A tryptophan, the only one at this binding site, sits in a loop flanked by strands on the surface of the target, the type I-E CRISPR-associated protein Cas6/Cse3/CasE from Alphaproteobacteria.

Target sequence: MSALQLVRIACDRPALMAFAIARRLSDDDLGYALHLALRLRFGDAAPQPFRLEEPPGRPPFVIGYAANGDALGAAHALPPADAALEAIFPSDPECRPMPELWQAGARFRFKVRVRPLVRYGTRIRAERARSATALLPKAGEVDAFLAACDKAEPGKPLDREAVYRDWLTHRLSPAAVLEDARMERVQRVRTRRSRHDGNGTRATQSYEAAFSGTLEVADPGKFADLLARGVGRHGAFGFGMLTLAPPGPKIV

Starting 66-residue minibinder: MTEEEVDELAYKFFKEAVSSGKKITKKKLLKFFKKHGLDEKEQNIFLSYLTAYIFQPILGTPNDDF

A model of the two together, with the target as the first chain:
Amino acid sequence: MSALQLVRIACDRPALMAFAIARRLSDDDLGYALHLALRLRFGDAAPQPFRLEEPPGRPPFVIGYAANGDALGAAHALPPADAALEAIFPSDPECRPMPELWQAGARFRFKVRVRPLVRYGTRIRAERARSATALLPKAGEVDAFLAACDKAEPGKPLDREAVYRDWLTHRLSPAAVLEDARMERVQRVRTRRSRHDGNGTRATQSYEAAFSGTLEVADPGKFADLLARGVGRHGAFGFGMLTLAPPGPKIV
Amino acid sequence: MTEEEVDELAYKFFKEAVSSGKKITKKKLLKFFKKHGLDEKEQNIFLSYLTAYIFQPILGTPNDDF
Repeated sequence: MSALQLVRIACDRPALMAFAIARRLSDDDLGYALHLALRLRFGDAAPQPFRLEEPPGRPPFVIGYAANGDALGAAHALPPADAALEAIFPSDPECRPMPELWQAGARFRFKVRVRPLVRYGTRIRAERARSATALLPKAGEVDAFLAACDKAEPGKPLDREAVYRDWLTHRLSPAAVLEDARMERVQRVRTRRSRHDGNGTRATQSYEAAFSGTLEVADPGKFADLLARGVGRHGAFGFGMLTLAPPGPKIV
Repeated sequence: MTEEEVDELAYKFFKEAVSSGKKITKKKLLKFFKKHGLDEKEQNIFLSYLTAYIFQPILGTPNDDF
């Protein structure tokens, strides 16, 4: 597998919202709607993992990893079947090659947006499947903090950031060792997606967390794979993209 | 080699990779390291600066506040 391409794609948020509304996918988080828009515009060349960046006072953009930058550019050069897609992605994608070589012991600052879900036991899953009013997470998964609370002794307080940091540590292993991490943001958000049976849409609610910190590469090959796949299983919703920086500011 | 000299090499390598549109392969990196005599620590510093250059223009702002 060749090196990843780091891509940036301008994104018109009003057009994305209109697209989401038309497909009954609008809600607090537009990650799934953005995923569909990317797949419809760019096909198999679409970046995943990805993240929508909305810096204050500047136009939004998607950042992501794609396997083939030439295919991404070629797909964009073709007119889309739906003019709504052209409005969402009005500019040529920008691509930069990522290096194929990583070294064990190399340290990087990182940022990642994650959905800290774990698999849960049959008893809990069966009860949730029978609840008509529950806004279920993805089938067979539950928030890591809920799972920790279910296992904890009564009256023992748990620290949500610590639980999610342990989750992140586990997901980085054995590719990388987490040196430190700070939970910069945590929130419970509602997301809409298409039903698997094709009959309408459904809402889910889950916690998301944004982490920043420092990691050390432990297994270079597995680290490259982790960048390509993303942290966790929810890349289709805009989670799991690791972005990297040097381990501290340059001092002249 | 100084860290500033390694930084300058990383920038030159990055600019050539972007202008050529070619992939940054493991083989190309290893050949470059051998050509310039970089030891293991210098290679790590090089890759860190290269990574910074790759991400900074794509994000649209310097990301020194990571």

All structures and outcomes here were computed, with the effect of each substitution deduced from a predicted complex and never measured.

The tryptophan is target W102. In the starting model, binder residues 24 to 30 followed the loop that carries it, while binder helix 3 reached across to a largely nonpolar patch including target L6, M98, F108 and L244. Each candidate was made from the best design so far, called the baseline, and compared with it. All substitutions were in the binder.

## Candidate 1

D7I, S48W and F66W together were predicted to weaken binding greatly. D7 in helix 1 had made no consistent contact, S48 in helix 3 had grazed target F108, P246 and P247, and the terminal F66 had rested on target A245. The candidate could not be placed reliably. Tryptophan may have been too bulky at 48, though no substitution was tested alone.

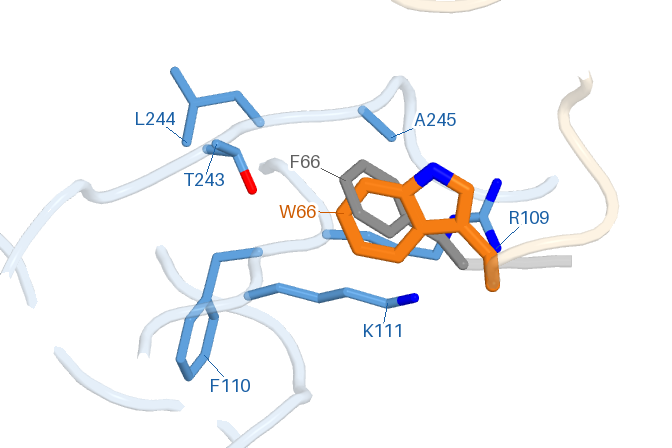
F66W near target R109, L244 and A245, with the old side chain gray, the new one orange and target residues blue. The close-ups each come from a single predicted structure, whose polar contacts are dashed; some don't hold up in repeat predictions, and the text doesn't count them.

## Candidate 2

The combination of L29V, F33L and Y49L was predicted to be strongly deleterious. In helix 2, L29 had pressed against target L101 and F33 had brushed it, while Y49 in helix 3 had met target K250. No dependable complex emerged. Smaller side chains may have left L101 poorly covered or loosened the binder's own core.

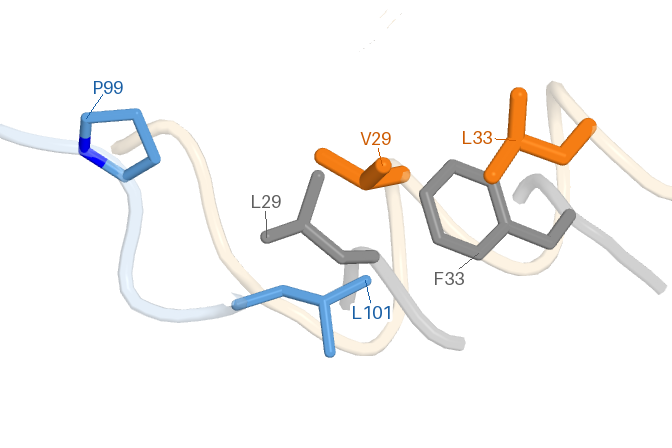
L29V and F33L beside target P99 and L101.

## Candidate 3

With K26I and A52E, predicted binding fell sharply. K26 in helix 2 had touched target L101 and hydrogen-bonded through its backbone to target E100, while A52 in helix 3 had lain against target P246. The new arrangement was uncertain, but a long, charged glutamate plausibly fitted badly against a proline ring.

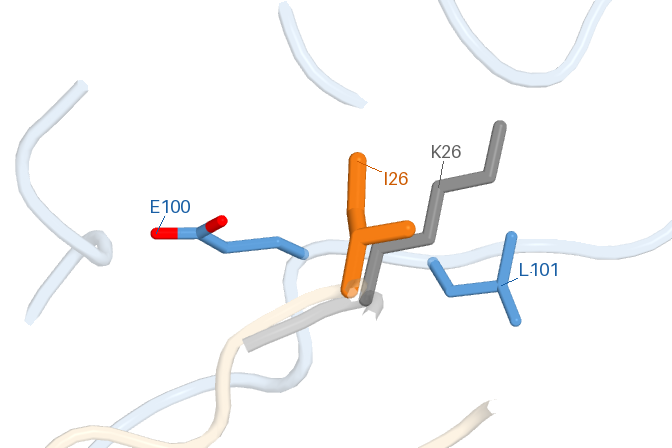
K26I beside target E100 and L101.

## Candidate 4

I24V was predicted to weaken binding. I24, in the loop before helix 2, had nestled against target P97 and P99 and shared a backbone-to-backbone hydrogen bond with target E100. Removing just one carbon left the binder's placement in doubt, suggesting that isoleucine's reach toward the prolines helped seat this loop.

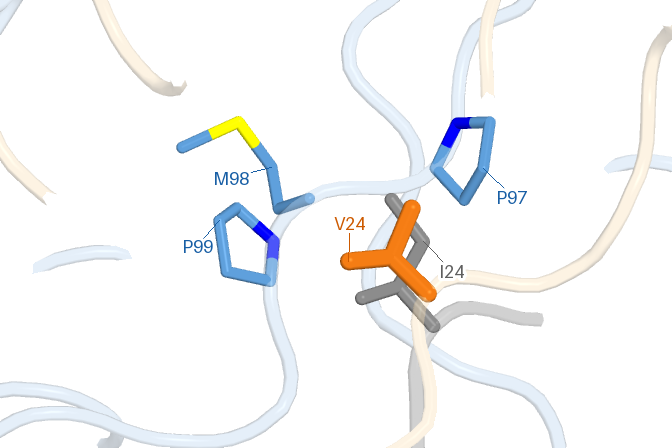
I24V near target P97, M98 and P99.

## Candidate 5

T25H, K26H and F66T were jointly predicted to be deleterious. T25 and K26 had followed target E100 and L101, and F66 had covered target A245. Histidine rings may have disturbed the close approach to the target loop, but without a trustworthy model the cause stayed open.

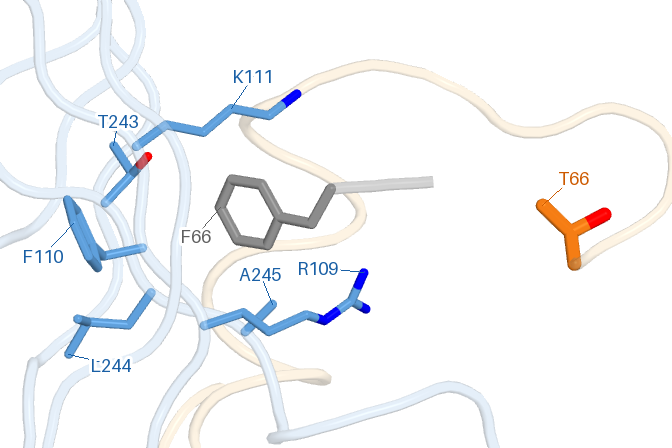
F66T, laid onto the earlier design's pose, near target R109, L244 and A245.

## Candidate 6

Q43M, L47H and I54A, all in helix 3, brought a large drop in predicted binding. Q43 had hydrogen-bonded to target Q103, L47 had leaned on the same residue, and I54 had met target M98. No reliable placement was found. Methionine could not reproduce the amide's hydrogen bonding, and alanine offered M98 much less surface, so several causes were possible.

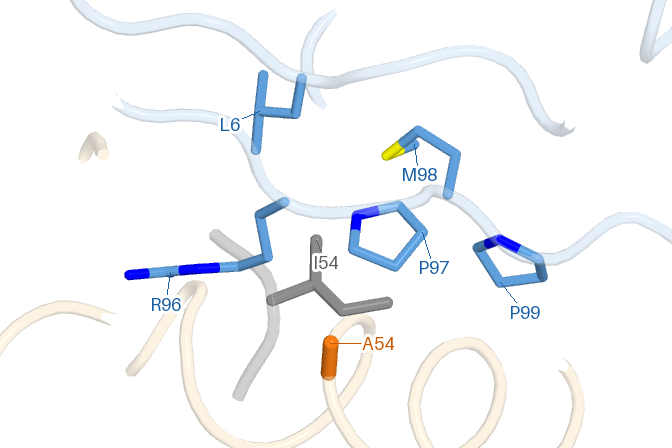
I54A near target L6, R96 and M98.

## Candidate 7

F14E, I24F and Q43Y were predicted to weaken binding. F14 in helix 1 had lain against target R96, I24 against target P97 and P99, and Q43 had bonded to target Q103. The complex was again uncertain. Together with I24V, this hinted that position 24 needed a particular shape, although the other substitutions could also account for the loss.

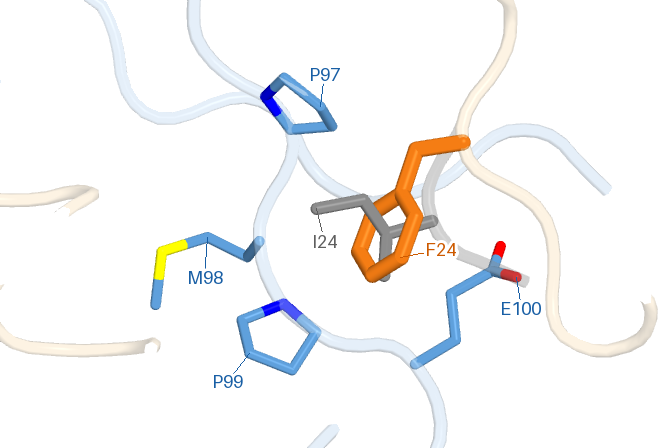
I24F beside target residues P97 through E100.

## Candidate 8

T51V was predicted to strengthen binding. In helix 3, T51 had sat against target F108 and L244. Valine kept those contacts and added target W102, while binder N44 gained contact with target A106. Valine is nearly threonine's shape, with a methyl in place of the hydroxyl, so the gain probably came from removing a polar group from nonpolar surroundings. This became the baseline.

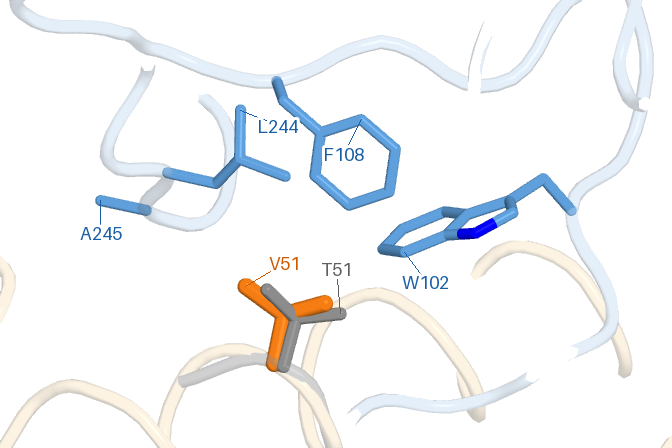
T51V among target W102, F108, L244 and A245.

## Candidate 9

N44A, L47N and F66L were predicted to be strongly beneficial. In helix 3, A44 touched target G105 as well as A106. Where L47 had only leaned on target Q103, N47 hydrogen-bonded to its backbone and also met target W102 and A106. The tail lost F66's contacts with target R109, L244 and A245.

Elsewhere, binder S48 gained a hydrogen bond to the target R107 backbone, and binder Q43 lost its bond to target Q103. Smaller side chains may have let the helix settle close enough to bond with the target's main chain, although credit could not be divided. All three substitutions entered the baseline.

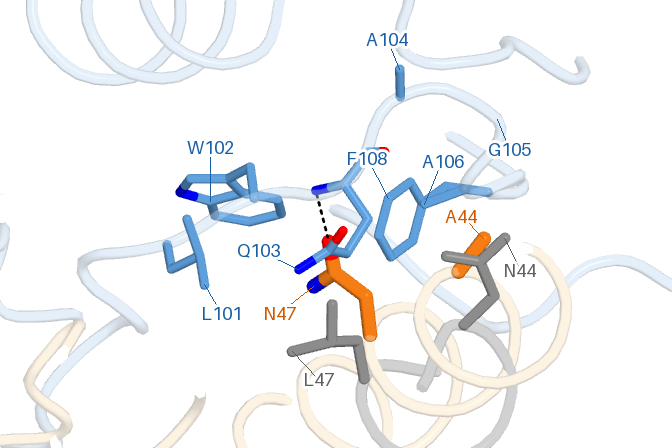
L47N and N44A near target W102, Q103, G105 and A106.

## Candidate 10

F33M, N47D and F55Y were predicted to weaken binding severely. M33 no longer grazed target L101. D47 kept the bond to the target Q103 backbone but lost target W102 and A106. In helix 3, Y55 gained a hydrogen bond to target Y65 and lost target I63, while keeping target L6, M98, T243 and L244. The cost of partly burying a charge at 47 or a hydroxyl at 55 may have outweighed the new bond. The baseline stayed.

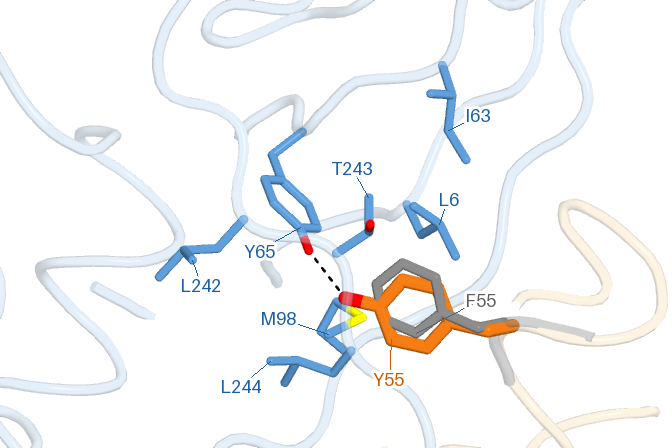
F55Y among target L6, I63, Y65, M98 and L244.

## Candidate 11

Predicted binding improved with A52G and T61I. Glycine only skimmed target P246, where alanine had pressed against it, and binder Y49 now reached that proline. Position 61 in the tail grazed target R58 both before and after. Removing the methyl at 52 may have made room for a better fit, though T61I could have contributed. Both were carried forward.

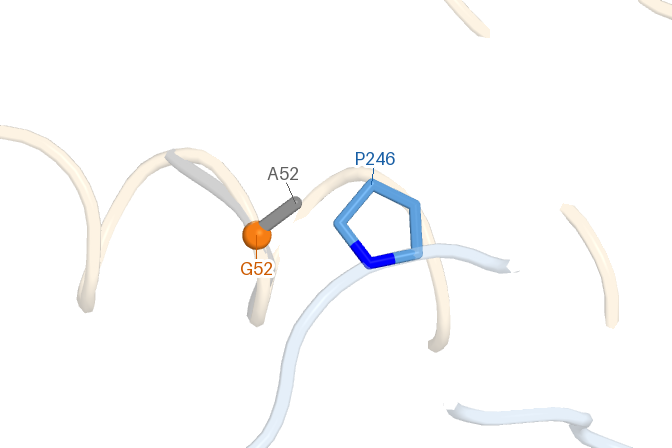
A52G beside target P246.

## Candidate 12

K22R with L30R was predicted to be neutral. Loop position 22 still only brushed target P97, and R30 in helix 2 touched target L101 as leucine had. Arginine's long hydrocarbon stem probably stood in for leucine while its charge remained exposed. Neither substitution was kept.

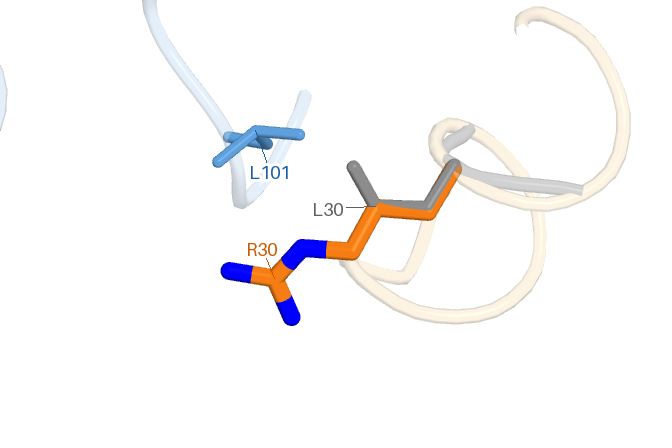
L30R beside target L101.

## Candidate 13

G52S was predicted to be deleterious. Serine restored direct contact with target P246, but binder Y49 lost its own contact there. This mirrored the arrangement with alanine and suggested that even a small side chain at 52 held the helix away from the proline. The baseline kept glycine.

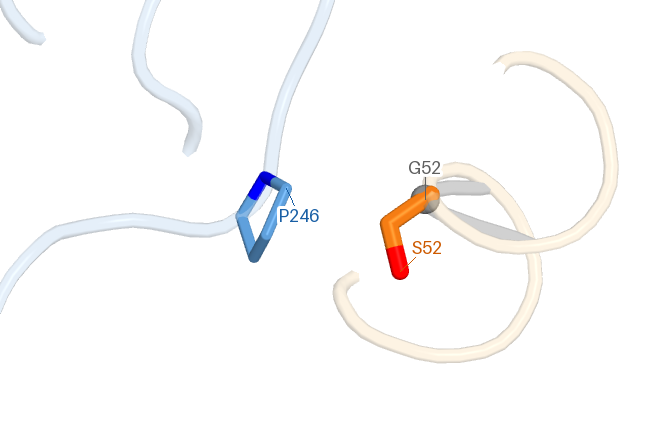
G52S beside target P246.

## Candidate 14

L66I left predicted binding essentially unchanged. In the current baseline, L66 had reached target R109, F110, K111 and A245, whereas I66 found no lasting partner. Losing those contacts at no evident cost suggested a mobile chain end that contributed little. Leucine was retained.

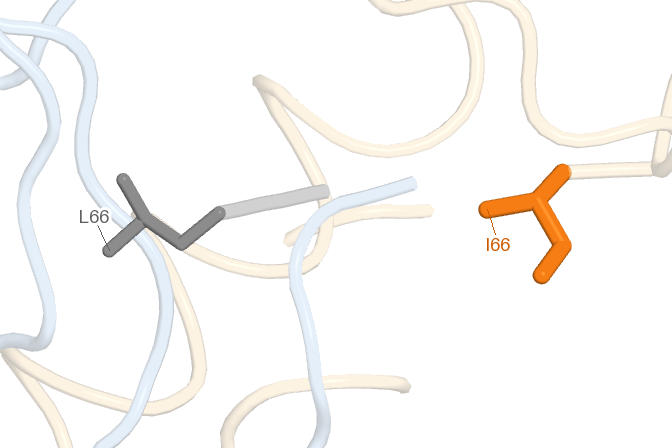
L66I, with the old binder laid onto the new pose and no target residue close enough to draw.

## Candidate 15

K23Q, I58V and D65S were collectively predicted to be neutral. Loop position 23 remained marginal, and S65 lost the faint contact of D65 with target K111. At the end of helix 3, V58 lost target R96 but kept target L6, R8 and I63, along with its backbone hydrogen bond to R8. A smaller branched side chain seemed tolerable here, but the baseline did not change.

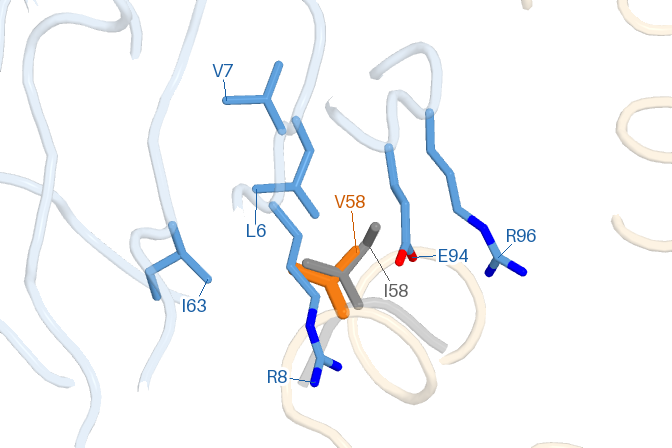
I58V near target L6, R8, I63 and R96.

## Candidate 16

K26H and L50E were predicted to be highly deleterious. H26 still touched target L101 but lost the backbone bond to target E100. E50 in helix 3 met target P99, where L50 had made no regular contact. Meanwhile, binder I24 lost target P97, P99 and its own bond to E100. Either substitution could have dislodged this loop, and new contacts along helix 3 evidently did not compensate. Both were discarded.

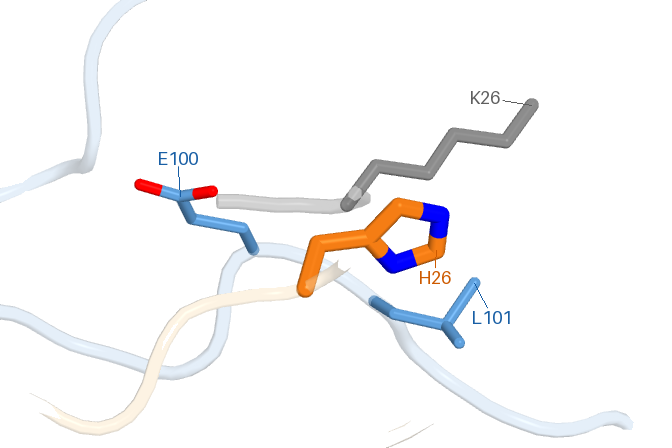
K26H beside target E100 and L101.

## Candidate 17

V18A, P57S and N63M were predicted to strengthen binding. A18 in helix 1 gave up a faint contact with target R96. Late in helix 3, P57 had only grazed target R8 and R96, whereas S57 hydrogen-bonded to R96 through both backbone and side chain. In the tail, N63 had lacked a stable partner, but M63 lay against target P246 and bonded through its backbone to target R109. Serine's hydroxyl and methionine's flexible nonpolar chain both plausibly helped, though neither was isolated. This became the baseline.

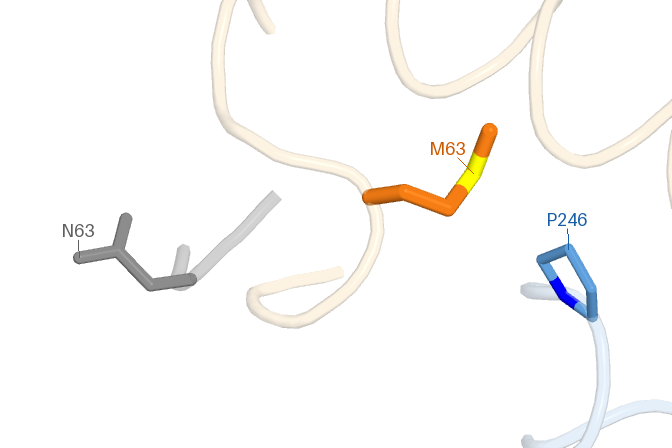
N63M near target P246, with the old binder laid onto the new pose.

## Candidate 18

I58Y was predicted to weaken binding. Tyrosine kept isoleucine's contacts with target L6, V7, R8, I63, C95 and R96, and added hydrogen bonds to the backbone of target E94, C95 and R96. However, the backbone bonds from binder S57 to target R96 and from binder L66 to target R109 disappeared. The larger ring may have shifted its neighbours, so extra contacts at one position did not improve the whole interface.

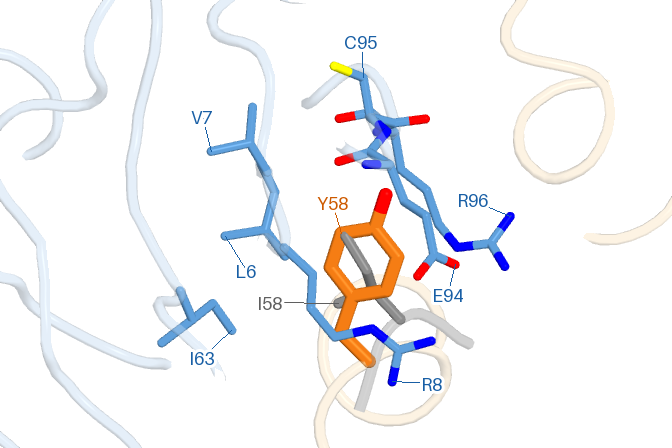
I58Y among target L6, R8, I63, E94, C95 and R96.

## The resulting design

Candidate 17 was the best overall, with a confidently modelled interface and far stronger predicted binding than the start. It carried V18A, N44A, L47N, T51V, A52G, P57S, T61I, N63M and F66L.

Final sequence: MTEEEVDELAYKFFKEAASSGKKITKKKLLKFFKKHGLDEKEQAIFNSYLVGYIFQSILGIPMDDL

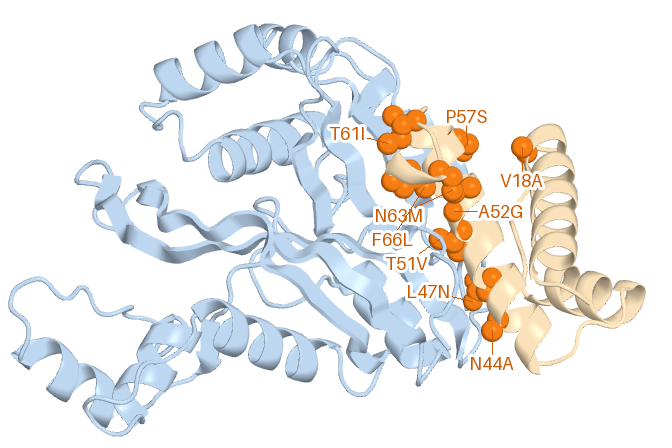
The whole final complex, with the target pale blue, the binder pale orange and side chains that differ from the start shown as orange spheres.

## What the predictions favored

The predictions favored a nonpolar centre on binder helix 3: valine at 51 against target W102, F108 and L244, isoleucine at 54 against target M98, phenylalanine at 55 against target L6, Y65 and L244, and a branched aliphatic residue at 58 beside target L6 and I63. Around it, the preferred designs had alanine at 44, glycine at 52 and small, uncharged hydrogen-bonding residues: binder N47 for the target Q103 backbone, S48 for the target R107 backbone and S57 for target R96. Binder I24 and K26 held the main chain against target E100, with binder L29 covering target L101. In the tail, binder M63 met target P246, while position 66 appeared less demanding.

Substitutions tested alone argued against shortening I24, a hydroxyl at 51, serine at 52 and tyrosine at 58. Combined substitutions gave less certain grounds for avoiding bulk at 48, negative charge at 47, 50 or 52, a hydroxyl at 55, and replacement of K26.